Substitutions in a minibinder against a nuclear transport factor 2 family protein

The surface that the binder covers on its target, a nuclear transport factor 2 family protein, is built from a helix, several strands and the neighbouring loops, including a stretch near the C-terminus. It is largely hydrophobic, with acidic side chains and an arginine set among phenylalanines, prolines and aliphatic residues. The binder is a helical protein of 93 residues. Every structure described here, and every gain, loss or absence of change, is computed rather than measured.

Target sequence: MPQTNPAATPTAAAERLAAIEDIKQLKARYFRLMDTKDWTAMREVFTDDARMDIDGFASDGGDAIIAFMSEVLAPLRTVHHGHMPEITLTSGDRATGVWAMFDYVQFPSDGLPRGFHGYGHYHDEYRVERGAWRIASTRVARLRIDPLAGGLPDGAPA

Starting binder sequence: SDEDMAEIDRLLRVLKRMLRNIPTGNTDFSFIYDFLGEETDDTNTELILRAAQEIYRRAHNLKKKAKRDGDKELLAKVIEALKILYAVINFRN

The predicted pose of the binder on its target:
């Protein structure tokens, strides 16, 4: 009885595709709201108990995540992208996603731009909370970071 | 206060030292033991992350205090520390 594959019926398949599209748009809002620093709207992207893990540095709770991001990103120019998601619905109200990841982070500088390009993957968990898909967990797994032409923010010679 | 300024200056020194040593492949992060007040058998990556978590906690609290007190000098230093912290978090060897 619970072994019926929802994707095997036309209505169930359409519902799965709609959920996947909702999750894609949720993650798109995550990127846009972060880069435009709309932290009020960004708070609604996360569940109340969400976790963010940046390559080992963790923030626990939706409010804590917003506090952290708003503090560290405020003086920065950022562009965050995710691409080519592999999204898996694990239940009617839970899913996971793996995204190819790119970020551009520029620190204030007087000369050549300082900061980095980052490359890797997002490993996300999604959950329906209060009637909408939200990010319950997001982990950035970095593969490569390249400094911008001006180096890192404290790039004085050694 | 003078105590708060001394603390943020200490956090800045530790952060800047971490940021400069991570890209060079330097394996000596023992200065973090002095900052944390203990030695452990953590890997360098674990040690950097522990320091980053503690620095964030302290800087976040100093930011709240600086805003409450209208302390613009302290606030500017805290903002600088949080900026460097983000670079440290995103780099590792």

In the starting model, binder helices 3 and 4 supply most of the interface. Helix 3 lies along target Phe57 and Glu71, while helix 4 runs from target Leu76 and Phe107 to Phe116, Arg142 and Asp55. Binder helix 1 sits beside the target's C-terminal loop. Each trial is made on the best design so far and compared with it.

Trial 1. The substitution K83Q is predicted to bind far worse. Binder Lys83, in helix 4, rests against target Leu76 and Phe107, whereas the glutamine meets Val72 and Pro75 instead, and the binder shifts on the target. New contacts appear, including a salt bridge from binder Lys67 to target Glu71, but binder Leu49 and Ala52 leave target Phe57, and binder Gln53 loses its hydrogen bond to the backbone of target Ala58. The long hydrocarbon stem of lysine probably suits this hydrophobic patch better than a shorter side chain ending in an amide. The starting design is retained.

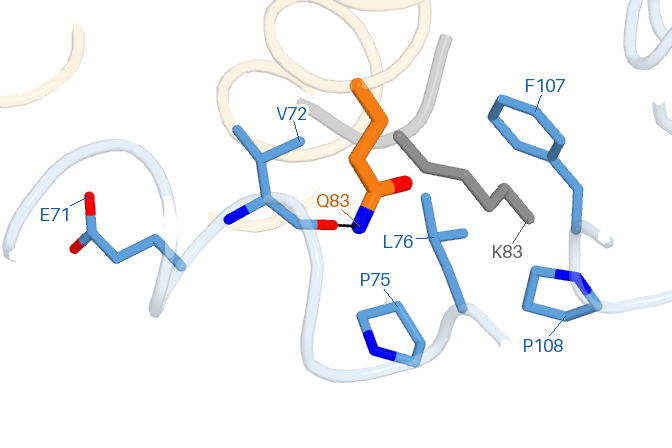
K83Q near target Val72, Pro75, Leu76 and Phe107, with the old side chain in gray, the new one in orange and target residues in blue. These views use one predicted model apiece and draw its polar contacts as dashes; some don't hold up in repeat predictions, and the text doesn't count them.

Trial 2. With N90V, predicted affinity decreases sharply. Binder Asn90, near the end of helix 4, lies against target Phe116 and Arg142 and is hydrogen-bonded to the arginine. A valine side chain cannot make that bond, which may contribute to the loss in this background. The variant has no reliably modelled position on the target, however, so its contacts cannot confirm this. It is set aside.

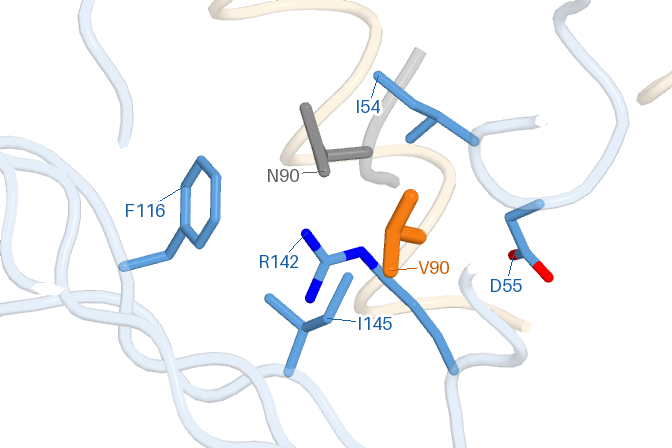
N90V, overlaid on the earlier design's pose, with target Ile54, Asp55, Phe116, Arg142 and Ile145.

Trial 3. Together, K83Y and N90V are predicted to destabilize the complex severely. The pair replaces both the binder lysine that lies on target Leu76 and Phe107 and the asparagine that bonds to target Arg142, and the resulting placement is too uncertain to interpret. Since N90V alone already causes a large loss, the trial shows only that tyrosine at position 83 does not rescue it. Neither substitution is kept.

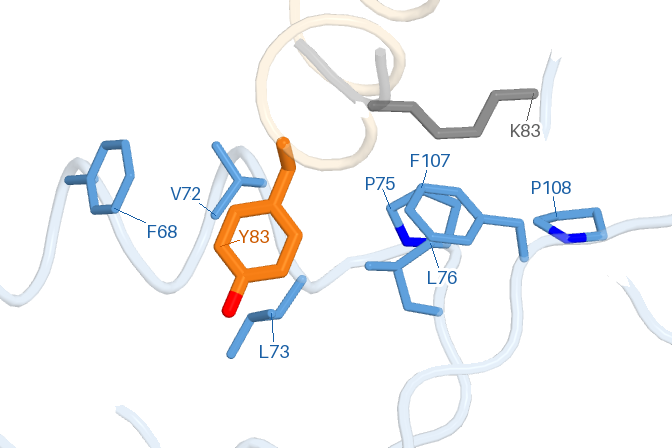
K83Y, superimposed on the earlier design's pose, among target residues including Val72, Pro75, Leu76 and Phe107.

Trial 4. A52T is predicted to be tolerated, leaving binding about the same. Binder Ala52 in helix 3 touches target Phe57, and threonine does likewise, although the hydrogen bond from neighbouring Gln53 to the backbone of target Ala58 disappears. There seems to be room for a slightly larger side chain beside the ring, but no net benefit from it. The starting design remains the best design so far.

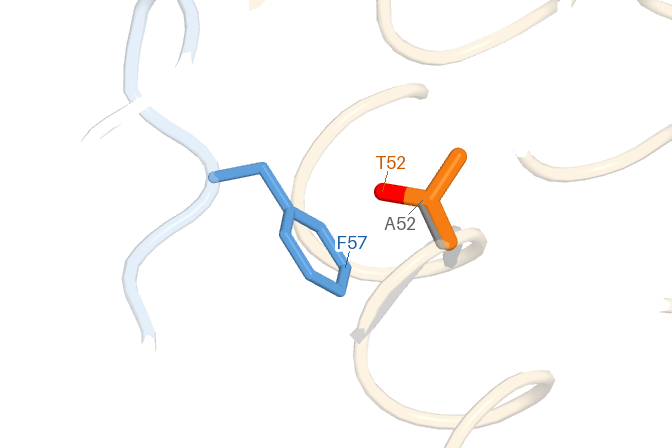
A52T beside target Phe57.

Trial 5. When R20E is combined with L82A, the modelled interaction gets much weaker. Binder Arg20 in helix 1 only grazes the target loop from Asp154 to Pro157, and binder Leu82 in helix 4 leans on target Glu71. No dependable arrangement of the variant complex emerges. Glutamate could be repelled by target Asp154, and alanine could remove packing at the interface or within the binder, but the two effects cannot be separated. The pair is dropped.

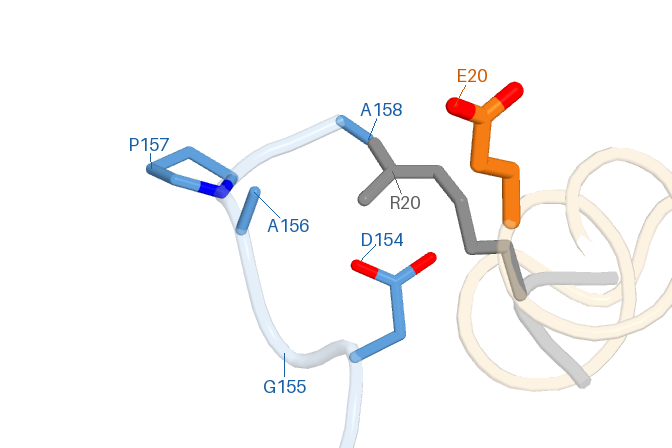
R20E, placed on the earlier design's pose, alongside target residues Asp154 to Ala158.

Trial 6. The pair K16A and R20F is predicted to be highly damaging. Both binder positions are in helix 1, at the fringe of the interface, where Lys16 and Arg20 make only glancing contact with the target loop around Asp154. Such light contacts do not explain so large a loss, and the variant cannot be placed with confidence. Removing positive charge near an acidic residue is one possible cause, though neither substitution is tested alone. Both are discarded.

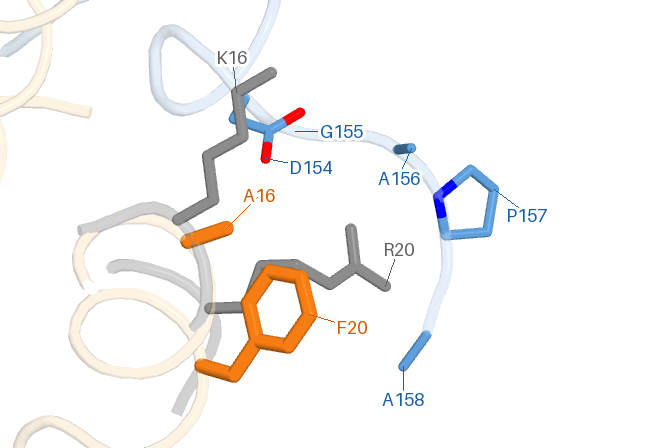
K16A and R20F, overlaid on the earlier design's pose, with target residues Asp154 to Ala158.

Trial 7. N90I brings a large decrease in predicted affinity. Like valine, isoleucine is a β-branched hydrocarbon that cannot reproduce the hydrogen bond between binder Asn90 and target Arg142, and again the model does not settle on a trustworthy binding mode. Adding hydrophobic surface next to target Phe116 is apparently not enough by itself to replace the asparagine. The starting design stays in place.

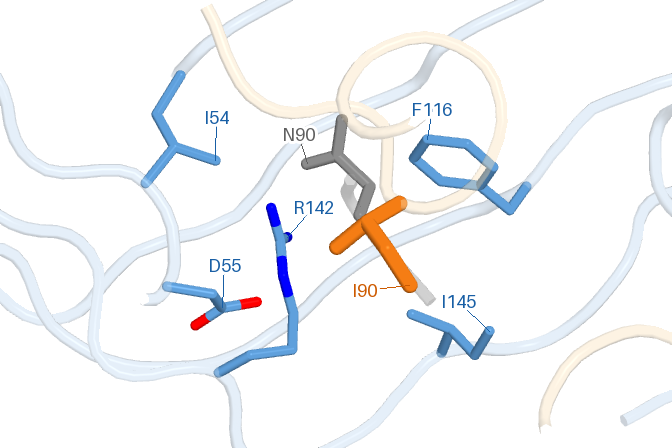
N90I with target Ile54, Asp55, Phe116, Arg142 and Ile145.

Trial 8. R92D is predicted to destabilize the complex greatly. Binder Arg92, at the end of helix 4, lies against target Asp55 and forms a salt bridge with it. Aspartate would abolish that pairing and bring like charges together. Repulsion is therefore a plausible explanation, although the variant's position on the target is too uncertain to show it. The substitution is not carried forward.

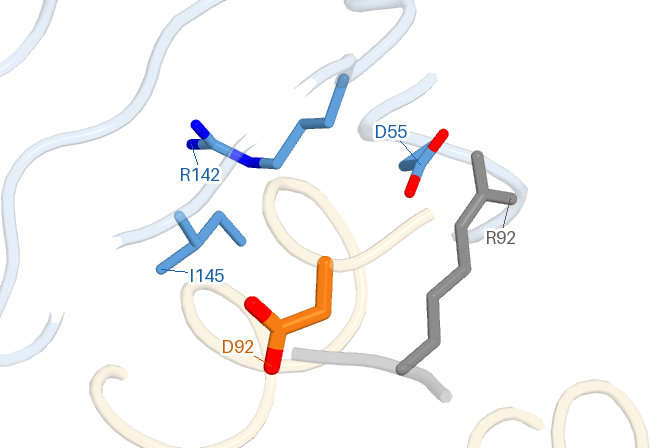
R92D, superimposed on the earlier design's pose, with target Asp55, Arg142 and Ile145.

Trial 9. The design carrying P23M and N90V is predicted to bind better. Binder Pro23 in helix 1 scarcely reaches target Leu152, whereas methionine settles against it. Binder Val90 gives up the hydrogen bond to target Arg142 but stays in contact with Phe116 and Arg142 and also reaches Ile145. Elsewhere, binder Ile79 gains contact with target Pro75, while the Gln53 hydrogen bond is lost, as is the packing of binder Tyr86 on target Phe68 and of binder Arg92 on target Asp55. This variant differs from that of trial 2 only by P23M, so methionine accounts for the reversal, perhaps by securing helix 1 to the target's C-terminal loop. Whether valine is preferable to asparagine once Met23 is present remains untested. Both substitutions are carried forward in the best design so far.

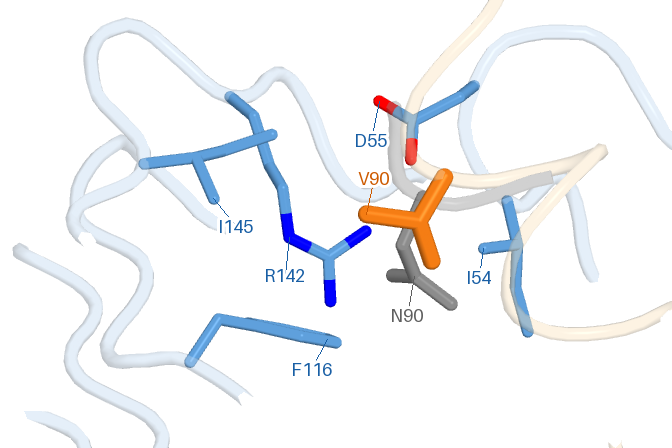
N90V surrounded by target Ile54, Asp55, Phe116, Arg142 and Ile145.

Trial 10. R17F with V90W makes the modelled interaction far weaker. Binder Arg17 in helix 1 brushes target Gly155 and Ala156, and phenylalanine finds no consistent partner there. Binder Trp90 retains target Phe116 and Arg142 and extends to Ile54 and Val140, but no longer meets Ile145. Binder Arg92 regains its packing on target Asp55, while binder Tyr56 loses its packing on target Glu71. The indole may be too bulky to let the helices sit properly, although R17F could share the responsibility. Neither is retained.

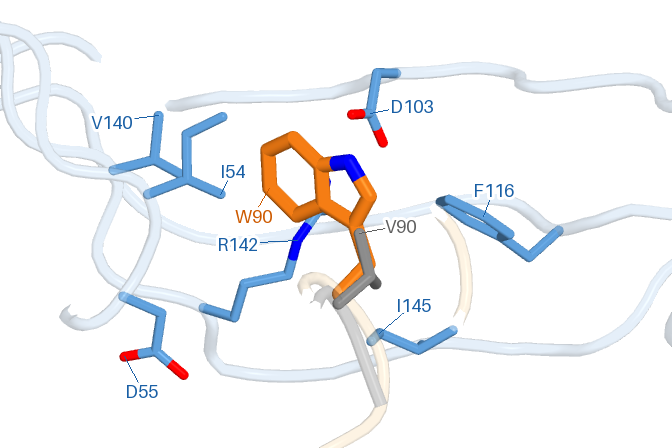
V90W among target residues including Ile54, Phe116, Val140, Arg142 and Ile145.

Trial 11. A87Y is predicted to be strongly damaging. Binder Ala87 in helix 4 sits against target Phe107, and tyrosine keeps that contact while adding Pro153. At the same time, binder His60, Ile79 and Lys83 lose their packing against target Glu71, Pro75 and Leu76, respectively. This pattern suggests that a small side chain lets helix 4 approach closely, whereas a large ring wedges it away. Alanine is kept.

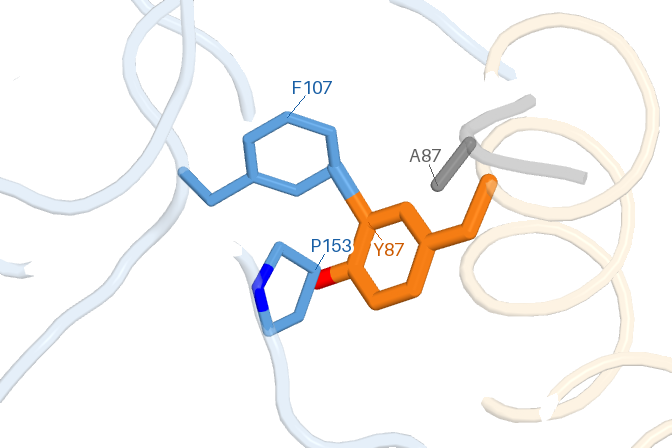
A87Y next to target Phe107 and Pro153.

Trial 12. Predicted affinity increases with R92H. In the best design so far, binder Arg92 engages target Asp55 only through a hydrogen bond to its backbone. Histidine preserves that bond and also packs against the residue, and the hydrogen bond from binder Gln53 to the backbone of target Ala58 returns. A compact polar ring appears to fit this loop better than a long, flexible arginine. Taken with trial 8, this suggests that a salt bridge is dispensable here but a negative charge is unfavourable. R92H is carried forward.

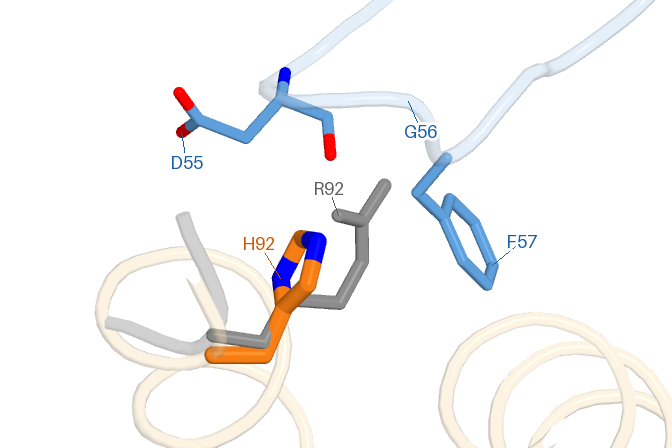
R92H beside target Asp55, Gly56 and Phe57.

Trial 13. The V90E variant is predicted to bind much worse. Binder Val90 rests on target Phe116 and Arg142, and glutamate stays against Phe116 while forming a salt bridge with Arg142. The contacts alone would not suggest a loss. A likely reason is that stripping water from a carboxylate beside an aromatic ring costs more than the ion pair returns. Valine remains.

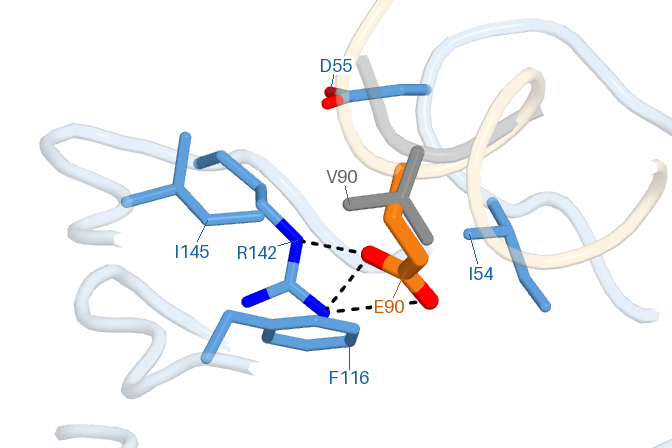
V90E with target Ile54, Asp55, Phe116, Arg142 and Ile145.

Trial 14. K63L is predicted to stabilize the complex. In the best design so far, binder Lys63 in helix 3 both lies against target Glu71 and forms a salt bridge with it. Leucine keeps only the packing, so no new contact accounts for the gain. An exposed salt bridge is often worth little, and leucine may offer similar packing with less flexibility while supporting the helix. The substitution joins the best design so far.

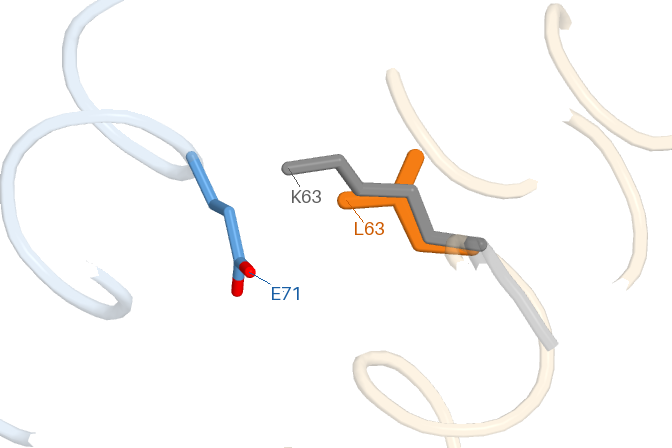
K63L next to target Glu71.

Trial 15. K83I leaves predicted affinity essentially unchanged. Binder Lys83 now lies across target Pro75, Leu76, Phe107 and Pro108. Isoleucine exchanges Leu76 for Pro153 and keeps the rest, while binder Phe91 loses its own contact with target Pro153. Considered alongside K83Q, this implies that nonpolar contact around target Phe107 matters more at this position than positive charge. Lysine is retained.

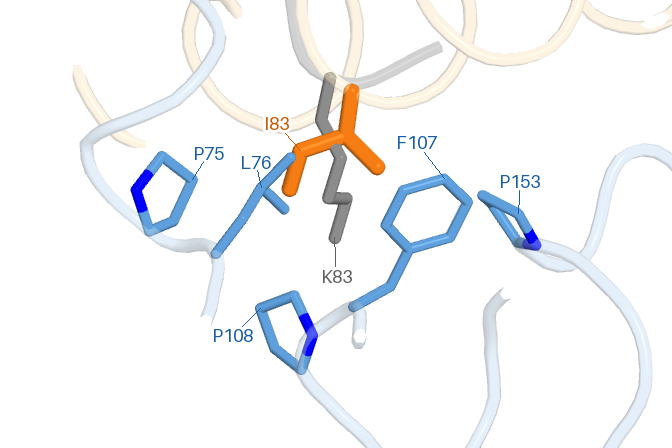
K83I among target Pro75, Leu76, Phe107, Pro108 and Pro153.

The best design overall is that of trial 14. It carries P23M, K63L, N90V and R92H, has a confidently modelled interface, and is predicted to bind far better than the starting design.

Final binder sequence: SDEDMAEIDRLLRVLKRMLRNIMTGNTDFSFIYDFLGEETDDTNTELILRAAQEIYRRAHNLLKKAKRDGDKELLAKVIEALKILYAVIVFHN

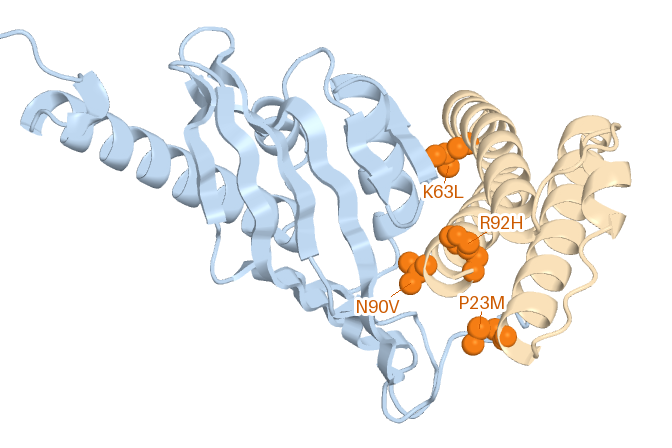
The whole final complex, with the target in pale blue, the binder in pale orange and the side chains that differ from the start as orange spheres.

The predictions favour a binder that covers this target with closely fitted hydrophobic side chains, supported by hydrogen bonds. In binder helix 3, Leu49, Ala52, Gln53 and Tyr56 gather around target Phe57, and Tyr56 and His60 hydrogen-bond to target Glu71. In helix 4, Tyr86 covers target Val72, Leu73 and Leu76, Ile89 meets target Ile54, Phe57 and Phe68, and Phe91 lies against target Phe116, Ile145, Leu152 and Pro153. Of these binder positions only 52 is varied, accepting alanine or threonine, so the importance of the others is inferred from the models.

Among the other positions tested, the predictions favour methionine at 23 to reach target Leu152, leucine over lysine at 63, a substantial aliphatic surface such as lysine or isoleucine at 83, a small residue at 87, and histidine at 92 against target Asp55. Position 90 depends on context, with asparagine preferred in the starting background and valine accommodated when Met23 is present. The predictions disfavour glutamine at 83, a bulky ring at 87 and acidic side chains at 90 or 92, even where a salt bridge can form. Tryptophan at 90, alanine at 82 and removal of the basic residues at 16, 17 and 20 also call for caution, although each is seen only in combination with another substitution.